The target was a DUF7768 domain-containing protein from the Terrabacteria group.

Target sequence: MTTTATLDYGIPRLNEKGYRDPTAYKALKLVQQAEFGHRPLTYICSPYSGDIEANTKTAQDLSAYAVQCRKIPLAPHLLFPQFMNDGDVWERELAMHFNRVLLSKCEAMWVYTPRVSKGMRLEIEWAHQLDIPISYFDHNFEEVCLDD

Starting nanobody, numbered sequentially along the chain: QVQLQESGGGLVMTGGSLRLSCAVSGRSLSNYPMAWFRQAPGKEREFVSGMDWDGSSTYSADSVKDRFTISRDKTKNTVYLQMNSLKPEDTAVYYCAAALVKYFSLYELPKMYAYWGQGTQVTVSS

Predicted starting complex, target first:
Amino acid sequence: MTTTATLDYGIPRLNEKGYRDPTAYKALKLVQQAEFGHRPLTYICSPYSGDIEANTKTAQDLSAYAVQCRKIPLAPHLLFPQFMNDGDVWERELAMHFNRVLLSKCEAMWVYTPRVSKGMRLEIEWAHQLDIPISYFDHNFEEVCLDD
Amino acid sequence: QVQLQESGGGLVMTGGSLRLSCAVSGRSLSNYPMAWFRQAPGKEREFVSGMDWDGSSTYSADSVKDRFTISRDKTKNTVYLQMNSLKPEDTAVYYCAAALVKYFSLYELPKMYAYWGQGTQVTVSS
Repeated sequence: MTTTATLDYGIPRLNEKGYRDPTAYKALKLVQQAEFGHRPLTYICSPYSGDIEANTKTAQDLSAYAVQCRKIPLAPHLLFPQFMNDGDVWERELAMHFNRVLLSKCEAMWVYTPRVSKGMRLEIEWAHQLDIPISYFDHNFEEVCLDD
Repeated sequence: QVQLQESGGGLVMTGGSLRLSCAVSGRSLSNYPMAWFRQAPGKEREFVSGMDWDGSSTYSADSVKDRFTISRDKTKNTVYLQMNSLKPEDTAVYYCAAALVKYFSLYELPKMYAYWGQGTQVTVSS
């Protein structure tokens, strides 16, 4: 199997002699980043419980807007409910643990402010603890200041 | 790089018709939701009509429903807005817009659209 494809996200860390080559790796990474640009991994914080259909559409729309803003959206509540039971206390707690782990990998959090659930307040508190910058958005996706 | 260029605007009498065109260059239309917006002097940009990424569904603002029809021609990479029964209230600069992503539900929100044309003026006189 060959892995010599061009800059398709498979940048080797080892040179032809099998040693690490951080200078070559960094140079190739910069070329790839210039082609696509760096896009921060951005946690999408929006409601899920209640009107699940409407809340799922909100999460999808905010995620789509994040893509347009050149972010990498991460919306765990678009993923985990597809195969985990939100009505089961243990599975819900496990999913919240997954969310915290995923948030710890993010560079930013985007919060949908019109409906802030208890789960969202916990996620916001986690972002503060992790020193992750938070942006707040109204129902038209205009960024707002929450000084209340 | 995607570029959108509107054409077909102009002066028309009340009750008349116009067809706006939006030529898309840089990439194929086949995977982009498309929309028309308009902006009258002193007003915010408002949604007119749009279509999903494959053209299977179209949407229109209530104020233009049954009078305006959005369509596309994939071979010419062009989106159209057929405007019938024009009213003075339809006077505005009309903008073509394209989304970067395939799926979203807030199709009336300008922020959901990544690419915009320069606009074409439509003036409806009494």

All structures and binding effects described here were computed, and none was measured.

With p.Ser105Tyr, in the nanobody's CDR3, the modelled complex seemed more tightly bound than the starting one. Serine had touched the target's Lys57 and hydrogen-bonded to Asp61 through both side chain and backbone. Tyrosine kept the backbone bond and lay against Lys57, Gln60 and Asp61. Covering more of this helix probably outweighed the loss of the serine side-chain bond and of a backbone bond from the binder's Tyr113 to the target's Gln68. This mutant became the reference, the design on which the next substitution was made and against which it was judged.

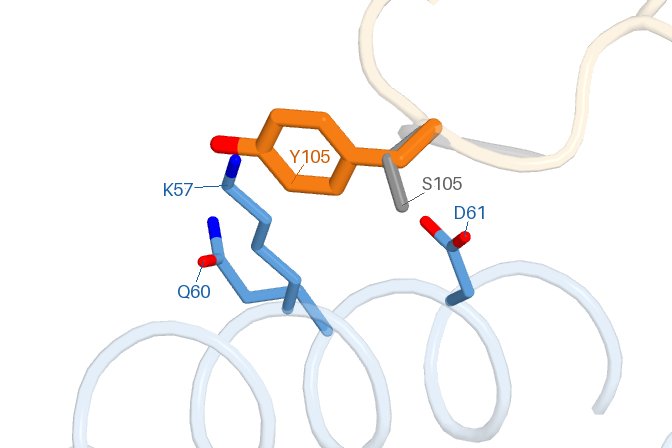
The p.Ser105Tyr substitution, with the old side chain in gray, the new one in orange, and the target's Lys57, Gln60 and Asp61 in blue. Here and below, any dashes link polar atoms that lie close in one sampled model; the description keeps to bonds found in a majority of the models.

The predicted affinity conferred by p.Leu100Val, also in CDR3, roughly equalled that of the reference. Leucine and valine both rested against the target's Gln68, so the shorter hydrophobic side chain apparently sufficed for this contact. With nothing gained, Leu100 stayed.

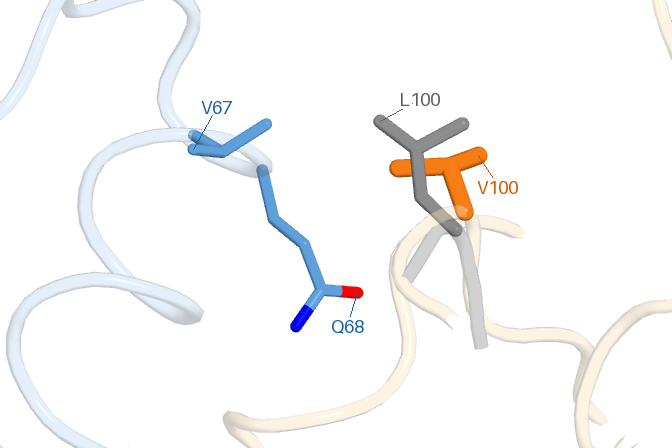
The p.Leu100Val substitution beside the target's Val67 and Gln68.

On the next prediction, p.Leu109Phe made binding much weaker. In the reference, this CDR3 leucine had nestled against Asn140 and Phe141 in a target loop. The mutant could not be placed reliably on the target, so its contacts were unknown. A larger, rigid ring may have been too much for a space that suited leucine, and the substitution was dropped.

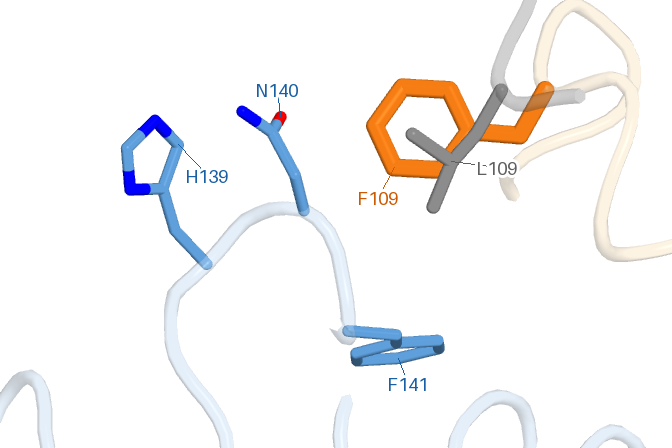
The p.Leu109Phe substitution beside the target's His139, Asn140 and Phe141.

For p.Phe104Tyr, affinity for the target was predicted to decrease. The CDR3 phenylalanine had only grazed the target's Asp61 and Ala64, and tyrosine grazed Asp61 alone. The added hydroxyl found no hydrogen-bond partner on the target and may have been costly to accommodate, although such faint contacts explained little. Phe104 was kept.

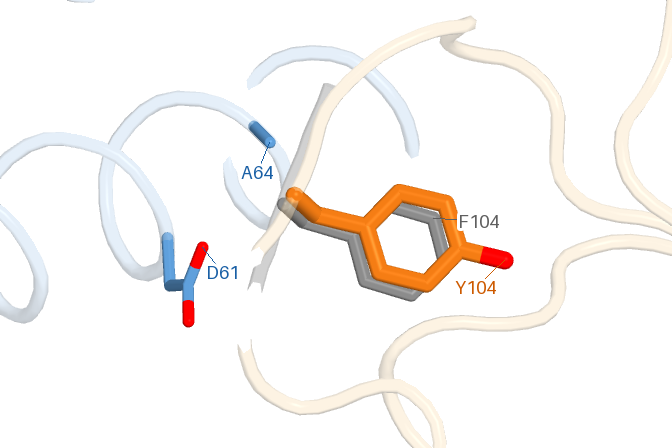
The p.Phe104Tyr substitution near the target's Asp61 and Ala64.

With p.Lys111Leu, the modelled complex seemed far more loosely bound. This CDR3 lysine had lain against the target's Tyr65 and Glu142, formed a salt bridge with Glu142, and hydrogen-bonded through its backbone to Gln68. The mutant gave no trustworthy bound arrangement. Leucine can mimic the hydrocarbon stem of lysine but not its charged tip, which made the missing salt bridge a likely cause. The reference was unchanged.

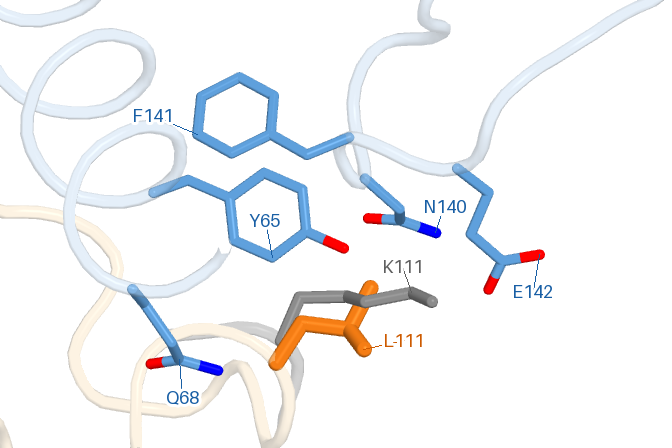
The p.Lys111Leu substitution among the target's Tyr65, Gln68, Asn140, Phe141 and Glu142.

The computed affinity conferred by p.Val101Asn trailed that of the reference by a wide margin. Valine, in CDR3, had sat against Ala64 and Val67, a small hydrophobic patch on the target helix, and the mutant's position on the target was uncertain. An amide gives up bonds to water when buried, and these nonpolar side chains could presumably offer none in return. Val101 was retained.

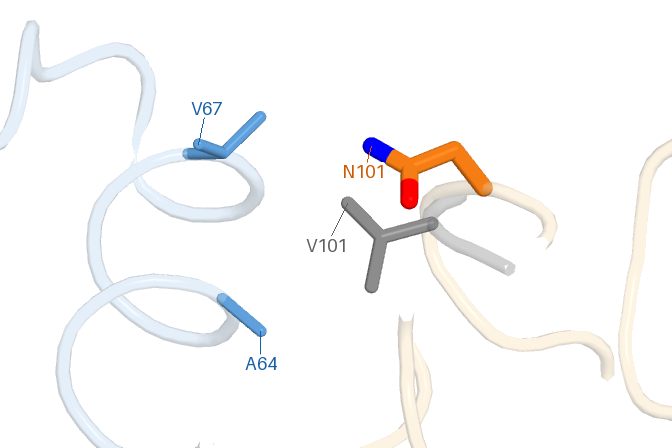
The p.Val101Asn mutant laid onto the earlier design's pose, with the target's Ala64 and Val67.

According to the prediction, p.Tyr105Trp made binding essentially no different. Like tyrosine, tryptophan covered the target's Lys57 and Asp61 and kept the backbone bond to Asp61, but it met Gln60 with a hydrogen bond in place of a packing contact. Either large aromatic residue appeared to suit this stretch of helix, and Tyr105 remained.

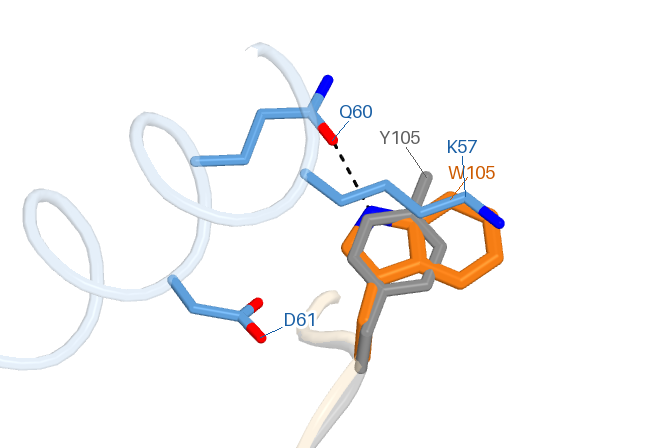
The p.Tyr105Trp substitution beside the target's Lys57, Gln60 and Asp61.

In the case of p.Phe104Leu, affinity was expected to stay about where it was. Leucine brushed the target's Asp61, whereas phenylalanine had also brushed Ala64. Elsewhere, the binder's Lys111 gained a hydrogen bond to the backbone of the target's Phe141, and its Met112 gained contact with Tyr65. Against this, the binder's Val101, Leu109 and Lys111 lost their packing with the target's Val67, Phe141 and Glu142, respectively. These shifts seemingly cancelled out, and position 104 did not appear to need a ring. The mutant was not adopted.

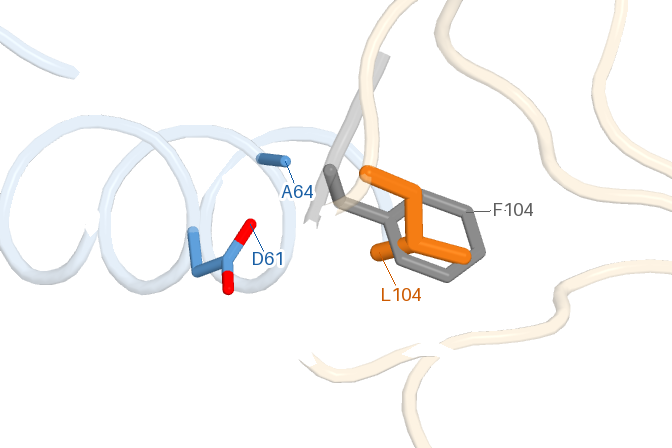
The p.Phe104Leu substitution near the target's Asp61 and Ala64.

With p.Lys111Val, the predicted complex was much more loosely bound. Valine preserved the contact with the target's Tyr65 and the backbone bond to Gln68, but lost both the packing and the salt bridge with Glu142. The binder's Leu109 also lost its hold on the target's Phe141. Together with the leucine mutant, this suggested that position 111 needed the reach and positive charge of lysine, which was kept.

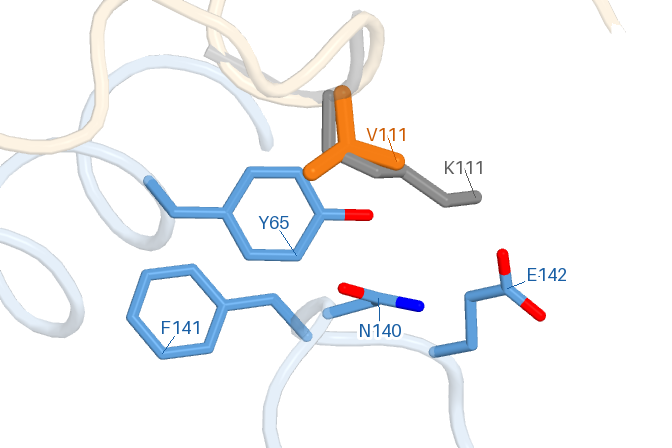
The p.Lys111Val substitution among the target's Tyr65, Asn140, Phe141 and Glu142.

The affinity predicted for p.Tyr105Val fell far short of that of the reference. Tyrosine had spanned the target's Lys57, Gln60 and Asp61, while the valine mutant had no dependable placement. Size alone was an incomplete explanation, since the starting design had bound in the model with serine here. Valine offered neither the hydroxyl of serine nor the breadth of an aromatic ring, and its branching may have disturbed the backbone bond to Asp61. It was discarded.

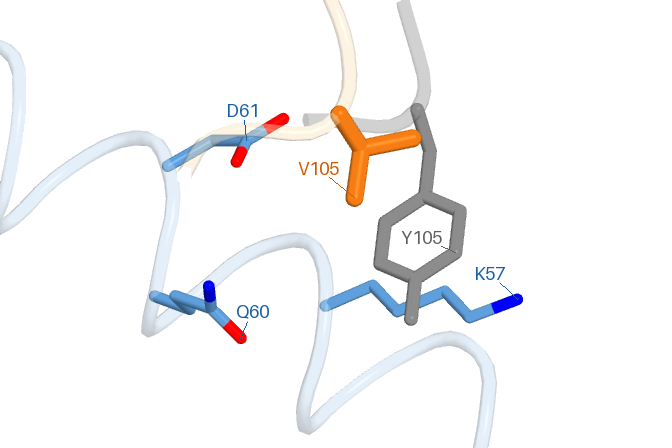
The p.Tyr105Val substitution beside the target's Lys57, Gln60 and Asp61.

By the next prediction, p.Leu106Arg made binding stronger. This CDR3 leucine had touched the target's Asp61 and Phe141, with a backbone hydrogen bond to Asp61. Arginine maintained those Asp61 interactions and traded Phe141 for His139, lying against it and hydrogen-bonding to both its backbone and its side chain. A long side chain with a polar tip may have suited the edge of this loop better than a purely hydrophobic one. The mutant became the reference.

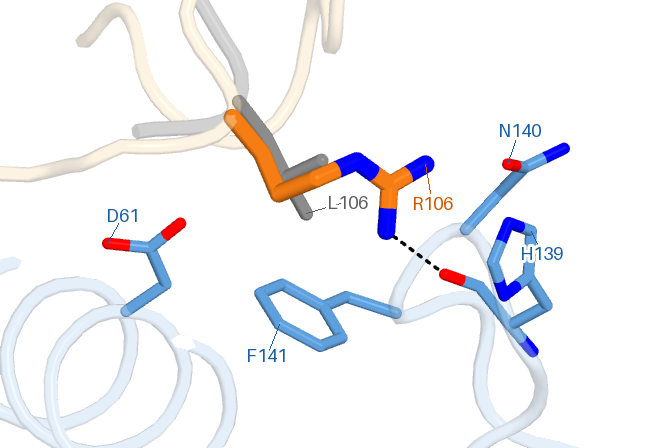
The p.Leu106Arg substitution among the target's Asp61, His139, Asn140 and Phe141.

For p.Tyr113Asn, affinity was predicted to decrease sharply. This CDR3 tyrosine had made only glancing contact with the target's Gln68, yet without it the nanobody could not be positioned with confidence. Direct contacts did not account for so large an effect. The ring may have supported the shape of CDR3 itself, and Tyr113 was kept.

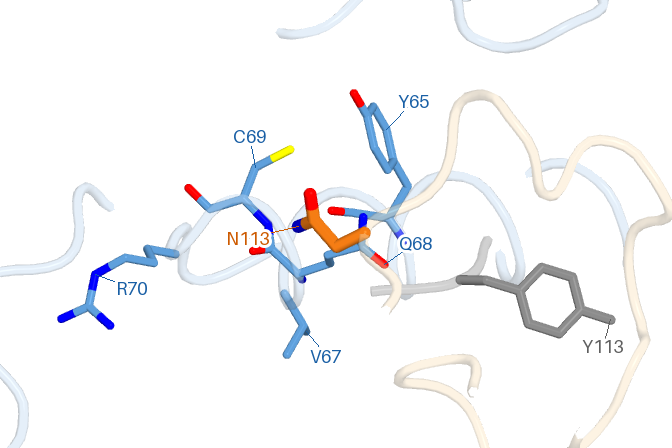
The p.Tyr113Asn mutant laid onto the earlier design's pose, with the target's Tyr65, Val67, Gln68, Cys69 and Arg70.

With p.Arg106Asn, p.Leu109Phe and p.Tyr113Ser together, the modelled complex seemed far more loosely bound. The original residues had engaged the target's Asp61 and His139, its Asn140 and Phe141, and, faintly, its Gln68, respectively. No reliable arrangement emerged for the mutant. Phe109 had already been damaging alone, as had a different small polar residue at position 113, but the share of each substitution could not be separated. None was carried forward.

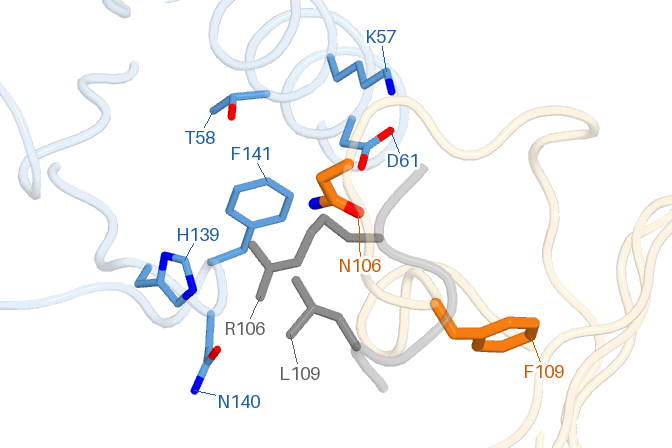
The p.Arg106Asn and p.Leu109Phe substitutions, with the mutant laid onto the earlier design's pose, near the target's Lys57, Thr58, Asp61, His139, Asn140 and Phe141.

The computed affinity conferred by p.Arg106Asp about matched that of the reference. Aspartate retained only the backbone bond to the target's Asp61, giving up the packing against Asp61 and every interaction with His139. The contacts did not explain why this cost so little. The result argued against crediting arginine's earlier gain to its positive charge or its His139 bonds, and polarity in general may have mattered more. Arg106 stayed.

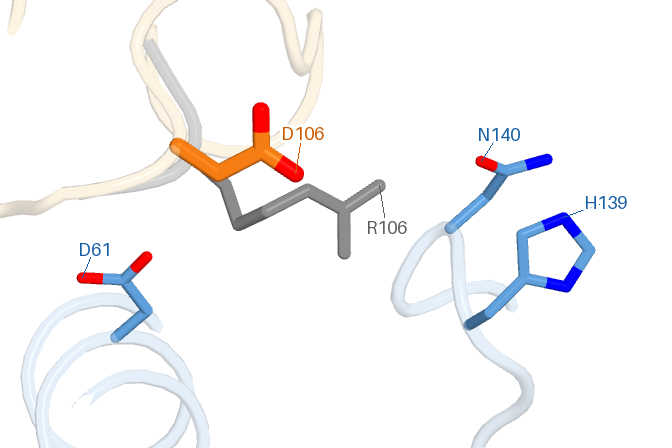
The p.Arg106Asp substitution near the target's Asp61, His139 and Asn140.

On the following prediction, p.Lys102Arg made binding stronger. Neither residue at this CDR3 position made lasting contact with the target, so the interface offered no direct explanation. Arginine keeps the positive charge but spreads it over a broader group, which might have helped to steady the loop. This mutant became the reference.

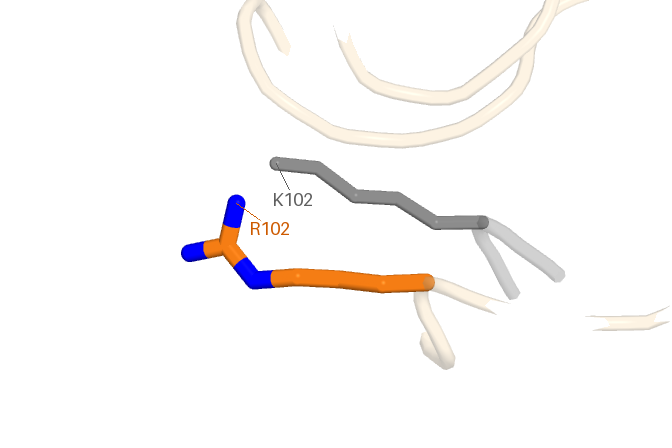
The p.Lys102Arg substitution, with no target residue close enough to be drawn.

In the case of p.Glu108Ser, affinity was expected to hold roughly steady. Neither glutamate nor serine at this CDR3 position consistently touched the target. The nearby binder residue Arg106 did rearrange, losing a hydrogen bond that it had made in the reference to the target's Asn140, while gaining bonds to the target's Thr58 and Tyr112 and contact with Phe141. Here again, different contacts at position 106 brought no clear benefit, and Glu108 remained.

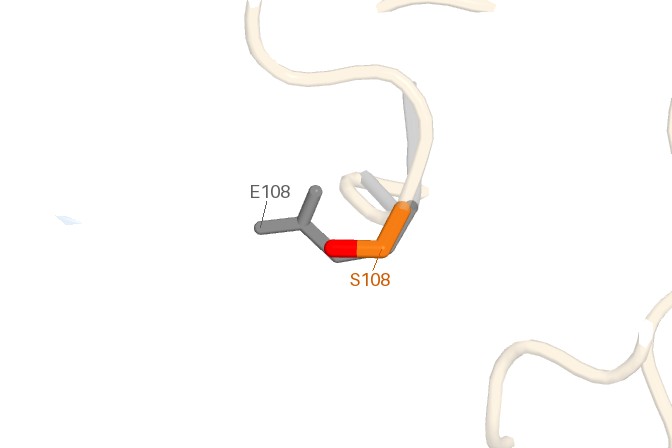
The p.Glu108Ser substitution, with no target residue near enough to be shown.

With p.Ser28Thr in CDR1, p.Asp52Asn in CDR2 and p.Leu100Ile in CDR3, the modelled complex seemed more tightly bound. Positions 28 and 52 had no sustained target contact before or after. Leu100 had by then only skimmed the target's Val67 and Gln68, whereas isoleucine settled against Gln68, and the binder's Ala114 lost its backbone bond to that glutamine. Closer packing might have helped, as might removing the charge at position 52, but no mutant isolated any of these substitutions. All were carried forward.

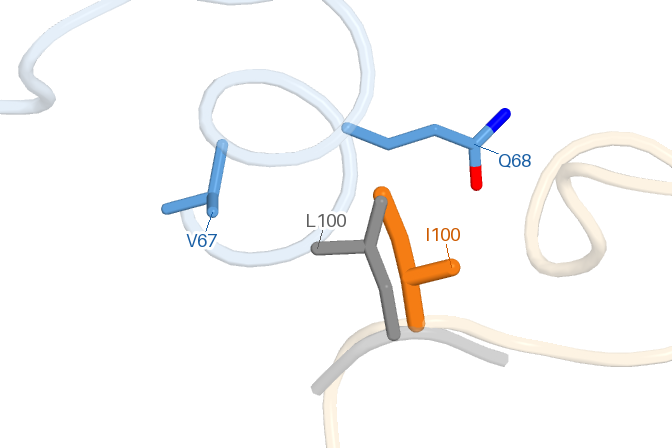
The p.Leu100Ile substitution beside the target's Val67 and Gln68.

That mutant was the best design overall, combining p.Ser28Thr, p.Asp52Asn, p.Leu100Ile, p.Lys102Arg, p.Ser105Tyr and p.Leu106Arg. It was predicted to bind far better than the starting nanobody, with a confidently modelled interface.

Final sequence: QVQLQESGGGLVMTGGSLRLSCAVSGRTLSNYPMAWFRQAPGKEREFVSGMNWDGSSTYSADSVKDRFTISRDKTKNTVYLQMNSLKPEDTAVYYCAAAIVRYFYRYELPKMYAYWGQGTQVTVSS

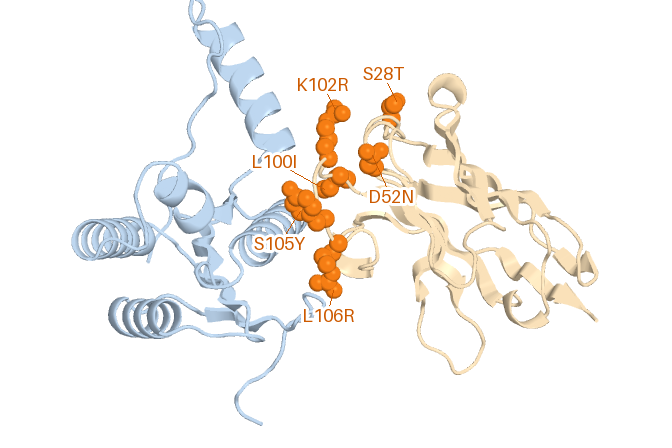
The whole final complex, with the target in pale blue, the binder in pale orange, and side chains that differ from the start as orange spheres.

The predictions favored a CDR3 that bridged the target's helical face from Lys57 to Gln68 and its loop from His139 to Glu142. Along the helix, they favored a large aromatic residue at binder position 105, a small hydrophobic one at 101 against Ala64 and Val67, and backbone hydrogen bonds from 105 and 106 to Asp61. At the loop, they favored leucine at 109 against Asn140 and Phe141, and lysine at 111 paired with Glu142. The binder's Met112 added packing against Asp61 and Phe141, while its Ile100 and Ala114 rested on Gln68. Position 106 did about equally well with arginine or aspartate, and positions 100 and 104 tolerated other aliphatic residues. Arginine at 102 and tyrosine at 113 were preferred despite little or no target contact.

The changes to avoid, on these predictions, were an aliphatic replacement for Lys111, asparagine at 101 or 113, valine at 105, phenylalanine at 109 and, less severely, tyrosine at 104.